# Designing a nanobody against a factor H binding protein-like domain

The target is the factor H binding protein-like C-terminal domain-containing protein of Neisseria weixii.

Target sequence: MSGSFQYKGVALSSNGQGVFNYHVDFAQKTGSGEITGLKEHGHITLHKAVITDKLDSTLFQGITSKPMAGIEGKATGSNLDCNPVYRLGFFGPKAEEIAGHIEVRNQDPIHKHTYTTHPIGFSGLRQ

Starting nanobody, numbered sequentially along the chain: DVQLVESGGGLVQPGGSLRLSCAASESIFSYNFMAWYRQGPGEQRELVAVILGESITLYADSVKGRFTISRDNAKNMVYLLMSNLRPEDTAVYYCNRQNRGPWGQGTQVTVSS

Modelled complex:
Amino acid sequence: MSGSFQYKGVALSSNGQGVFNYHVDFAQKTGSGEITGLKEHGHITLHKAVITDKLDSTLFQGITSKPMAGIEGKATGSNLDCNPVYRLGFFGPKAEEIAGHIEVRNQDPIHKHTYTTHPIGFSGLRQ
Amino acid sequence: DVQLVESGGGLVQPGGSLRLSCAASESIFSYNFMAWYRQGPGEQRELVAVILGESITLYADSVKGRFTISRDNAKNMVYLLMSNLRPEDTAVYYCNRQNRGPWGQGTQVTVSS
Repeated sequence: MSGSFQYKGVALSSNGQGVFNYHVDFAQKTGSGEITGLKEHGHITLHKAVITDKLDSTLFQGITSKPMAGIEGKATGSNLDCNPVYRLGFFGPKAEEIAGHIEVRNQDPIHKHTYTTHPIGFSGLRQ
Repeated sequence: DVQLVESGGGLVQPGGSLRLSCAASESIFSYNFMAWYRQGPGEQRELVAVILGESITLYADSVKGRFTISRDNAKNMVYLLMSNLRPEDTAVYYCNRQNRGPWGQGTQVTVSS
């Protein structure tokens, strides 16, 4: 797979739906993107990161995981505490689809040793 | 293309329960993102619940605590367990992987007071 492509689709949180945009450069083996329209998080930047064949997919494939082609990178935005990581995989024989999530963790302001966790899920189709 | 067929709808009294099923024509393990949507009379289709991978779930505020999404990848099935149903839950329910076509026929849920 060579060249660069745009992927567009949706992002989902417990409070709504937003827009997912992601650019993958298969020649440089990098990707970066953004999520917009999720009211609690504003503009989320999916920072540039490298493509790997050894992505740990346990968080979105449950306890049974295999290494897979994908990207792991940093995400920043409003209410994204604890330096969250985004993870995405490539799906389809020509990478027609990407999908993944951000695992957001926020400390409970009342019960200080308790964390709430919630995913932001996203997917996109190659344009 | 993956084909998705919804079933399990019906007529139920307020406070009742139903379990909806979504059968996929091929393995859904390779898709992280499965969702239930619903469309009421004269309304736009809205997201109800999402399951990402095997365990990460999201719900619309209107159904939190009442609905549970789950999946069985070995059987290529996604489920929506609905409890404490209300008249406003009346809609055609659809499963889909990206809020994109093609949509199935859906399954009608009617909650009659």

All structures and effects on binding described here are computed predictions, not measurements.

## CDR2 and neighbouring CDR1

How does predicted affinity change with L58D?

It falls. The mutation replaces a hydrophobic leucine in the binder's CDR2 with a negatively charged aspartate. Neither design settles into a reliable pose, so contacts cannot explain the drop. The starting nanobody remains the baseline, the best design so far.

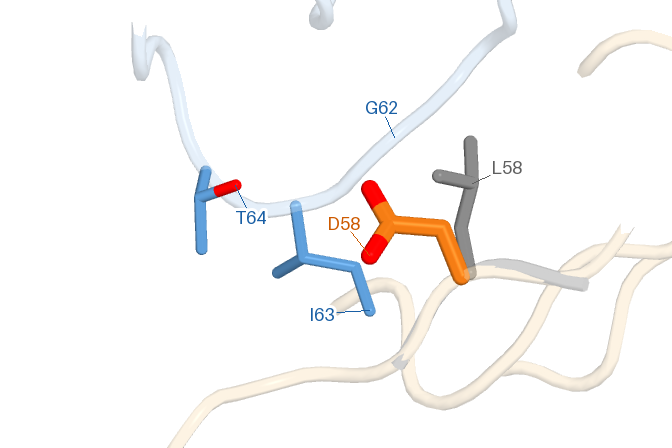
L58D near target Gly62, Ile63 and Thr64, with the old binder laid onto the new pose; close-ups show old side chains in gray, new ones in orange and target residues in blue. Here and below, any dashes link polar atoms that lie close in one sampled model; the text counts only contacts that most of the models share.

Is the S30G/E54Y mutant predicted to be a stronger binder?

No, it is expected to bind about as well. The binder loses a small polar side chain in CDR1 and trades an acid for an aromatic ring in CDR2. Its placement on the target is still uncertain, and neither mutation is kept.

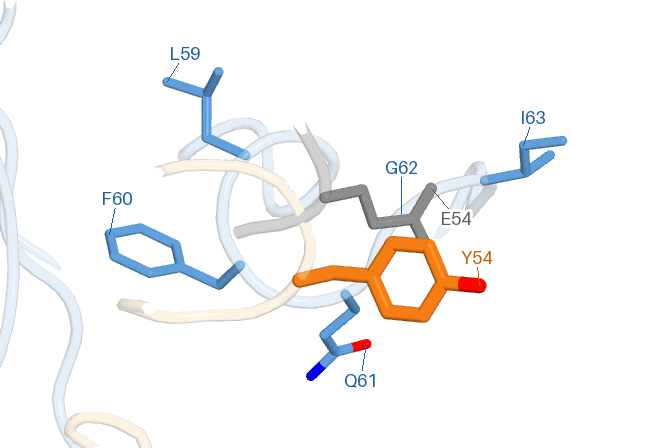
E54Y with target Leu59, Phe60, Gln61, Gly62 and Ile63.

Does L52I/L58V weaken the binder's predicted hold on the target?

No, the modelled hold becomes firmer, and a well-defined pose appears. Binder Ile52 rests against target Phe60, Ala99 and Gly121, while binder Val58 meets target Leu12, Ser13 and Pro119. Both new side chains branch close to the backbone, which may suit these compact, largely nonpolar patches, though their separate contributions are unknown. This mutant becomes the baseline.

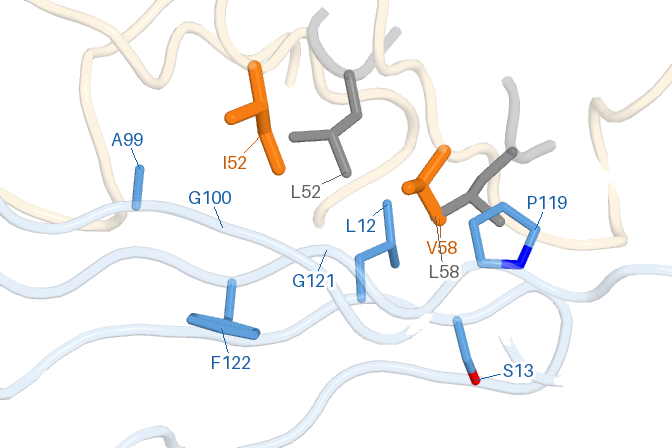
L52I and L58V with target Leu12, Ser13, Ala99, Gly100, Pro119, Gly121 and Phe122.

Is the binder improved by I52F/S55R?

It appears not; predicted binding worsens sharply, and the pose becomes unreliable. In the baseline, binder Ile52 fits against target Phe60, Ala99 and Gly121, whereas binder Ser55 only grazes the target from Thr58 to Gly62. A phenyl ring may be too bulky for the isoleucine's place, but the arginine arrives with it, so the cause is unresolved. Both are discarded.

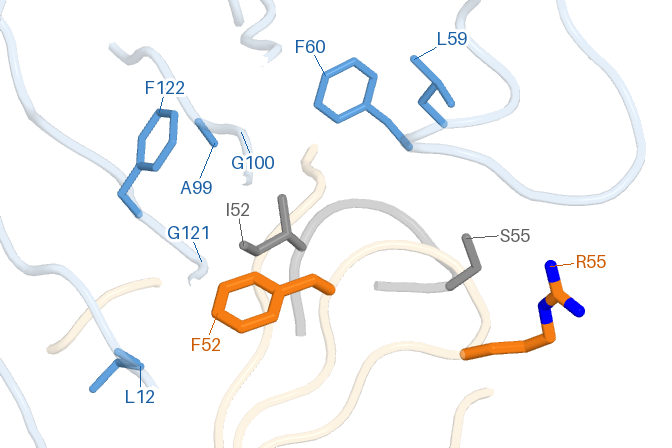
I52F and S55R with target Leu12, Leu59, Phe60, Ala99, Gly100, Gly121 and Phe122.

## Around the target's Glu97 and Ser123

What happens to predicted binding when the binder carries F33R/V58I?

It deteriorates greatly, and no dependable pose remains. Binder Phe33, in CDR1, lies against target Val10, Phe122 and Ser123, with its backbone hydrogen-bonded to target Glu97. A flexible, charged arginine is probably a poor substitute for that ring. The extra carbon at binder position 58 could also crowd target Leu12 and Pro119. The baseline stands.

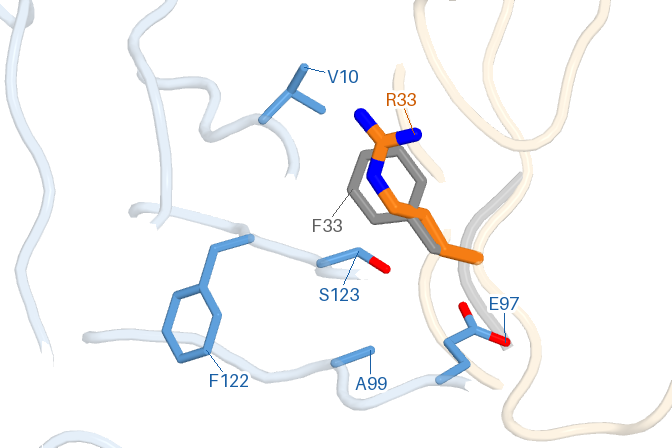
F33R laid onto the earlier design's pose, with target Val10, Glu97, Ala99, Phe122 and Ser123.

Describe the change in predicted affinity resulting from F33W/I56V.

Predicted affinity falls. Binder Trp33 reaches target Ala99 and hydrogen-bonds to the backbone of target Phe122, but gives up the phenylalanine's contacts with target Val10 and Glu97. Shortening binder Ile56 to valine exchanges target Phe60 for Pro119.

Elsewhere, binder Arg97 gains a salt bridge to target Glu97, while binder Asn32 loses its backbone bond to that residue. The new contacts apparently fail to make up for the old ones, and the mutant is dropped.

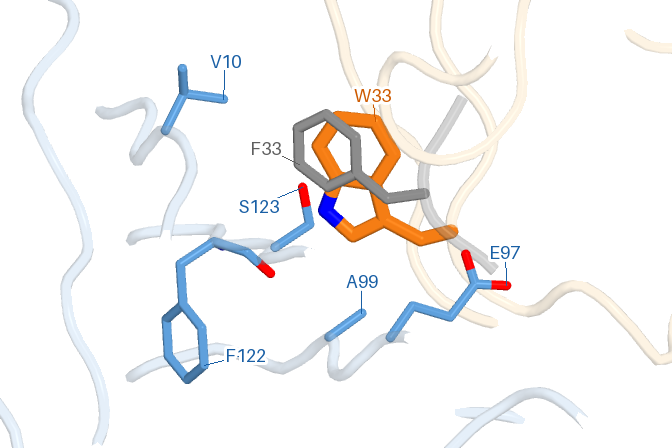
F33W with target Val10, Glu97, Ala99, Phe122 and Ser123.

Is the N32A mutant expected to bind more strongly?

Yes, it is predicted to be stronger. Binder Asn32 touches target Phe91 and makes a backbone hydrogen bond to target Glu97, whereas the alanine simply packs against Glu97. These contacts do not explain the gain, although a methyl group may be easier to bury here than a polar amide. N32A joins the baseline.

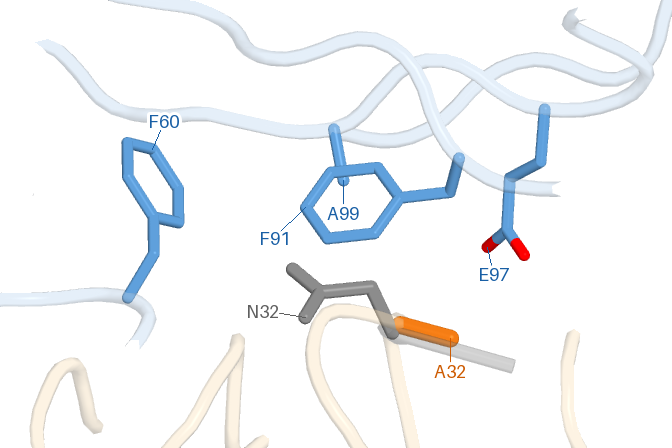
N32A with target Phe60, Phe91, Glu97 and Ala99.

Does Y31I/Q98N reduce how well the binder is predicted to hold on?

No, the computed hold becomes much firmer. Binder Tyr31 leans on target Phe91, but its replacement only brushes target Glu97. In CDR3, the shorter Asn98 keeps the glutamine's hydrogen bond to target Ser123 and its packing on Leu125, though not the bond to the Ser123 backbone.

Since both positions lose contacts, the gain may come from the binder reseating itself: its Leu47 now reaches target Val10, and its Glu54 pairs backbones with target Gln61. Neither mutation can be credited alone, and both are carried forward.

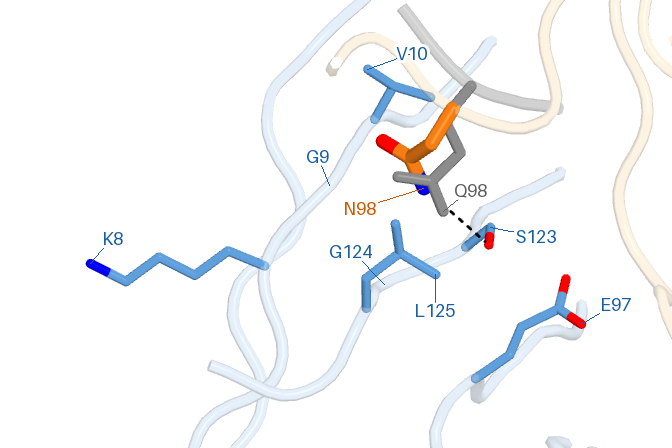
Q98N with target Lys8, Gly9, Val10, Glu97, Ser123, Gly124 and Leu125.

Does A32N/F33R improve the binder?

It appears not; predicted binding is far worse, with no reliable pose. In the current baseline, binder Ala32 packs against target Phe91, and the backbones of binder Ala32 and Phe33 both hydrogen-bond to target Glu97. The mutant restores the less favored asparagine and removes the ring from target Val10 and Phe122. Having an acid nearby does not seem enough to accommodate arginine. The baseline is unchanged.

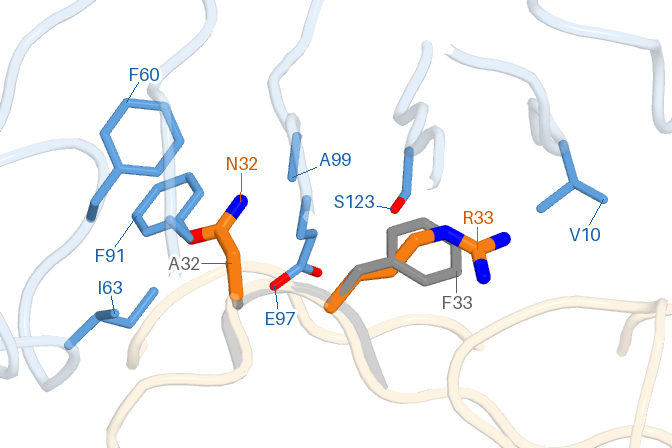
A32N and F33R laid onto the earlier design's pose, with target Val10, Phe60, Ile63, Phe91, Glu97, Ala99 and Ser123.

## The target's Leu12 patch and the loop after Phe60

What happens to modelled binding with V58H?

It deteriorates severely, and the pose is no longer well defined. This mutation is made alone, so it directly tests binder Val58, which sits against target Leu12, Ser13 and Pro119. Histidine is larger and more polar, suggesting that the patch prefers a small hydrophobic group. Valine stays.

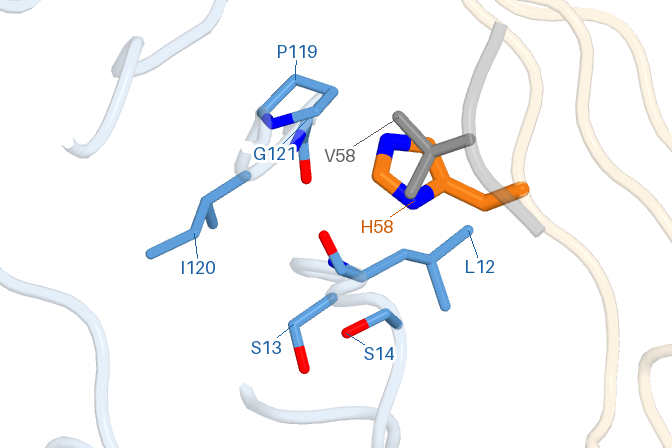
V58H with target Leu12, Ser13, Ser14, Pro119, Ile120 and Gly121.

How does predicted affinity respond to S30T/I31A?

It falls. Both CDR1 positions make only glancing contact with the target before and after, yet other parts of the binder shift. Its Glu54 switches backbone partner from target Gln61 to Phe60, and its Asn73 loses a hydrogen bond to the backbone of target Gly62. The effect may therefore be indirect, through loop shape. Neither mutation is retained.

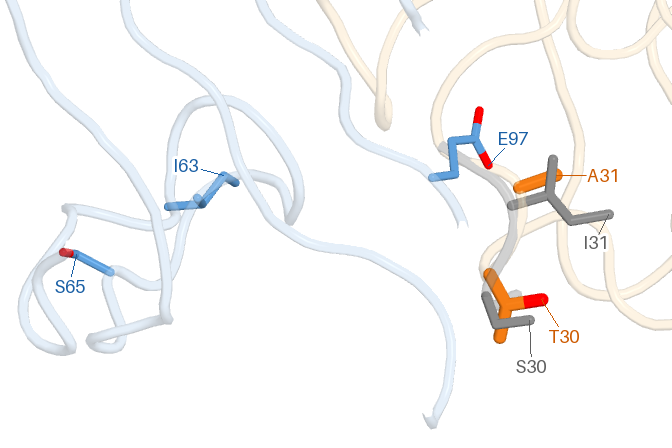
S30T and I31A with target Ile63, Ser65 and Glu97.

Is the S55E/V58I mutant a stronger binder in the prediction?

No, it is predicted to be much weaker. Binder Glu55 packs against target Gly62, where the serine only skims target Thr58. Binder Ile58 keeps the valine's partners and adds target Gly121, but binder Leu47 loses target Val10. The larger residue at 58 may wedge the surfaces apart, or the new negative charge may be unfavorable. The mutant is set aside.

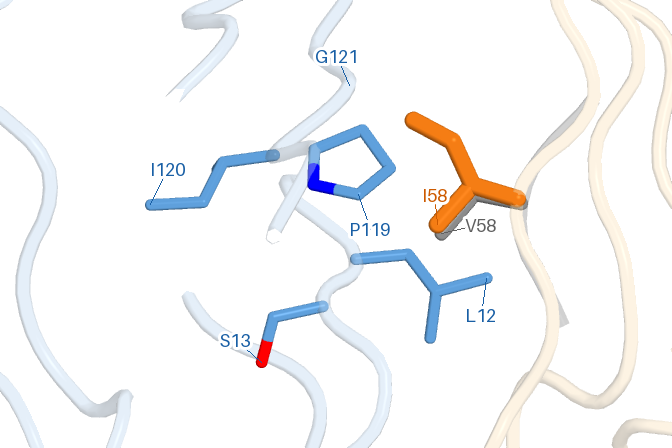
V58I with target Leu12, Ser13, Pro119, Ile120 and Gly121.

Does I52T/G53F loosen the predicted hold on the target?

Yes, greatly, and the binder has no dependable placement. In this baseline, binder Ile52 packs against target Gly100, and binder Gly53 lies just within reach of target Gln61 and Ile63. Threonine brings a hydroxyl into a nonpolar spot, while phenylalanine adds bulk and restricts a backbone that may need glycine's freedom. Either could be responsible, and both are dropped.

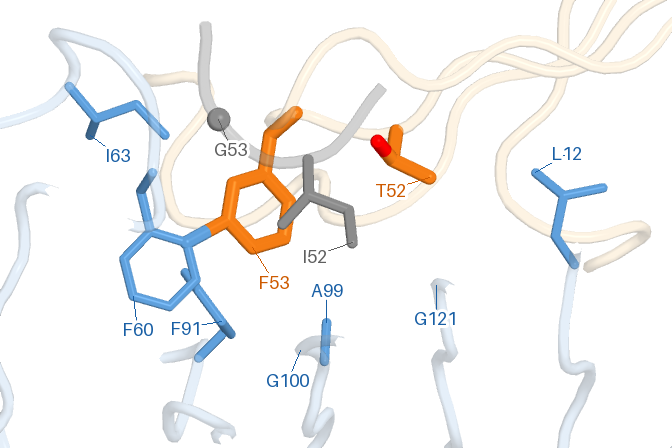
I52T and G53F with target Leu12, Phe60, Ile63, Phe91, Ala99, Gly100 and Gly121.

## Across the target's sheet and helix

Is the binder improved by N99W?

It appears not; predicted binding barely changes. Binder Asn99, in CDR3, touches target Val10, and tryptophan extends that contact to target Gly9. Some CDR2 contacts rearrange as well. The position seems to have room for a large ring without rewarding it, so the baseline keeps asparagine.

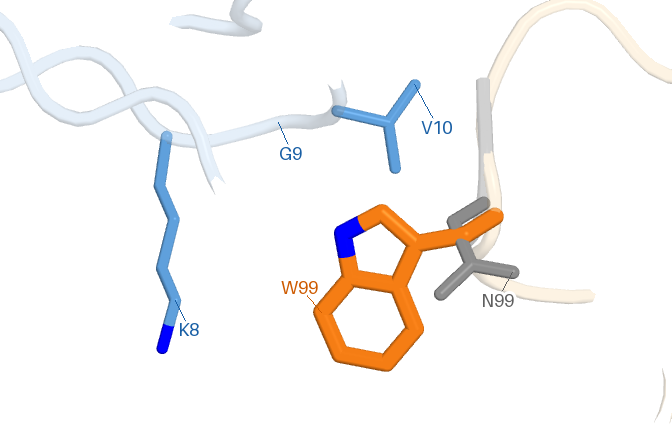
N99W with target Lys8, Gly9 and Val10.

What happens to predicted binding when the binder carries V58L/Y59W?

It deteriorates markedly. Binder Leu58 keeps target Leu12 and Pro119 but loses Ser13, and the ring at binder position 59 goes from grazing target Leu12, Ser13 and Ser14 to grazing only Ser14. The framework's Leu47 also loses target Val10 and Gln17, including a backbone hydrogen bond to the latter. Together, the bulkier residues may lift this side of the binder away. Neither is adopted.

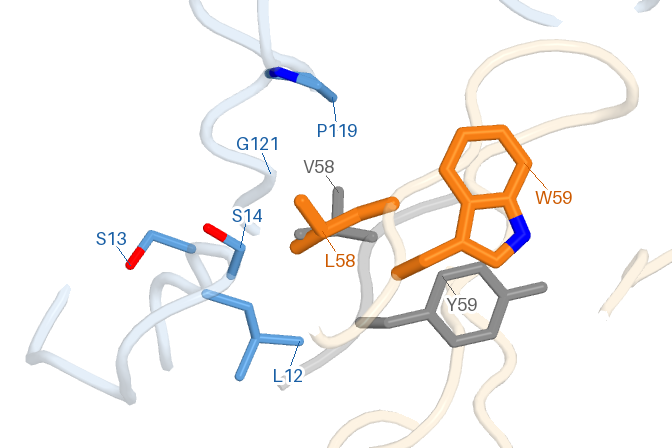
V58L and Y59W with target Leu12, Ser13, Ser14, Pro119 and Gly121.

Describe the change in predicted affinity resulting from F33P/Y59F.

Predicted affinity falls steeply, and the pose becomes uncertain. Proline cannot cover target Val10, Phe122 and Ser123 as binder Phe33 does, and it lacks a backbone NH to donate to target Glu97. Removing the hydroxyl from the lightly engaged binder Tyr59 seems the milder change, though it is not tested separately. The baseline stands.

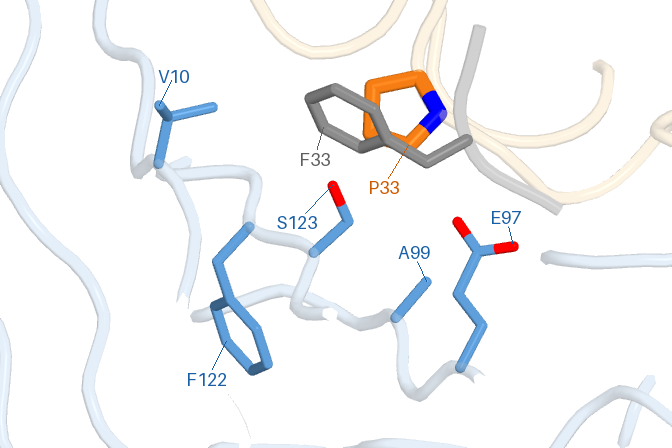
F33P with target Val10, Glu97, Ala99, Phe122 and Ser123.

Is the F29S/S55R mutant predicted to bind more strongly?

Yes, it is expected to be stronger. Binder Arg55 does much more than the serine: it hydrogen-bonds to the backbones of target Thr58 and Gly62, packs along Leu59 and Phe60, and pairs its own backbone with that of Phe60. Arginine's positive tip is well suited to the carbonyls exposed where a helix ends. Binder Ser29 gives up only faint contacts with target Gly62, Ile63 and Thr64.

The arginine is the likelier source of the gain, which would point to I52F as the trouble in I52F/S55R, but it is never tested alone. Both mutations enter the baseline.

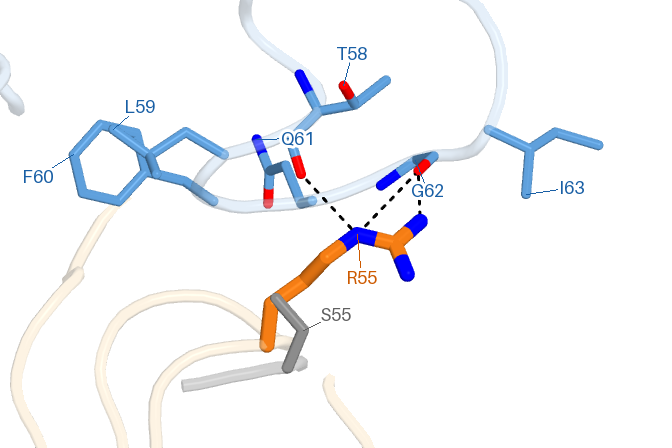
S55R with target Thr58, Leu59, Phe60, Gln61, Gly62 and Ile63.

Does I31M/Y59W reduce the binder's predicted hold?

Yes, the modelled hold is reduced. Binder Met31 only brushes target Glu97, as the isoleucine does, and binder Trp59 keeps the tyrosine's light contacts with target Leu12, Ser13 and Ser14. Binder Asn99 loses target Val10, but the contacts otherwise offer little explanation. The mutant is not kept.

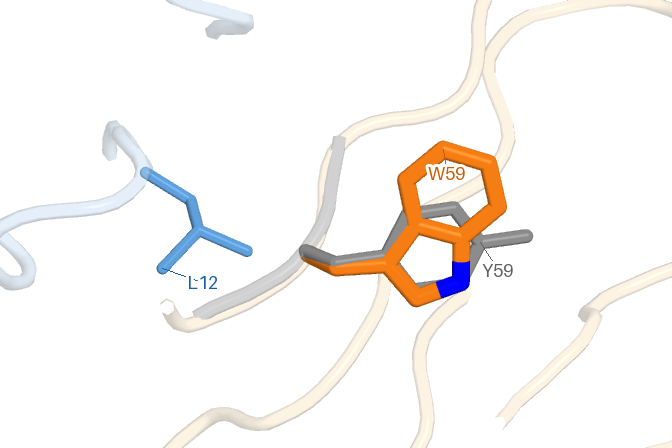
Y59W with target Leu12.

## The whole interface

The best design carries F29S/Y31I/N32A/L52I/S55R/L58V/Q98N. It has a well-defined modelled interface and is predicted to bind far better than the starting nanobody.

Final sequence: DVQLVESGGGLVQPGGSLRLSCAASESISSIAFMAWYRQGPGEQRELVAVIIGERITVYADSVKGRFTISRDNAKNMVYLLMSNLRPEDTAVYYCNRNNRGPWGQGTQVTVSS

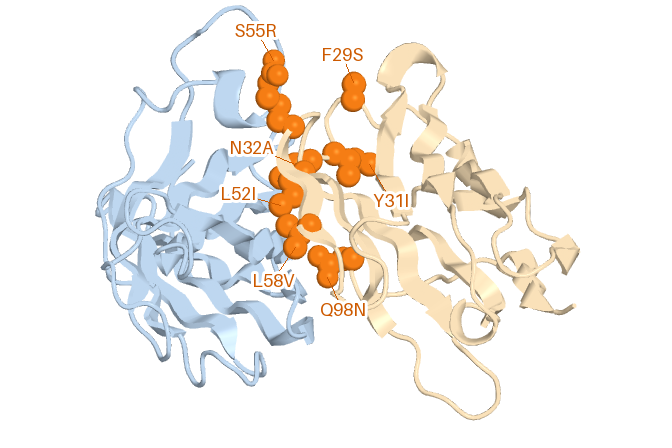
The final complex, with the target in pale blue, the binder in pale orange and side chains that differ from the start as orange spheres.

The predictions favor closely fitted hydrophobic side chains against this target's sheet. On the binder, that means phenylalanine at 33 against target Val10 and Phe122, isoleucine at 52 against target Phe60, Ala99 and Gly121, and valine at 58 against target Leu12 and Pro119. Binder Leu47 and Val50 add cover over target Leu12, and binder Ile56 meets target Leu59, Phe60 and His101.

Around this core, the favored design has a small alanine at 32 and an arginine at 55 that reaches the end of the target's helix. Target Glu97 takes backbone hydrogen bonds from binder residues 32 and 33 and a salt bridge from binder Arg97. Binder Ile31 and Asn98 are favored as a pair.

The predictions argue against large or polar residues at binder position 58 and against replacing Phe33, Ile52 or Gly53, although most of that evidence comes from paired mutations. Tryptophan brings no benefit at 33, 59 or 99 in these mutants. Throughout, a close fit appears to matter more than added bulk or extra contacts.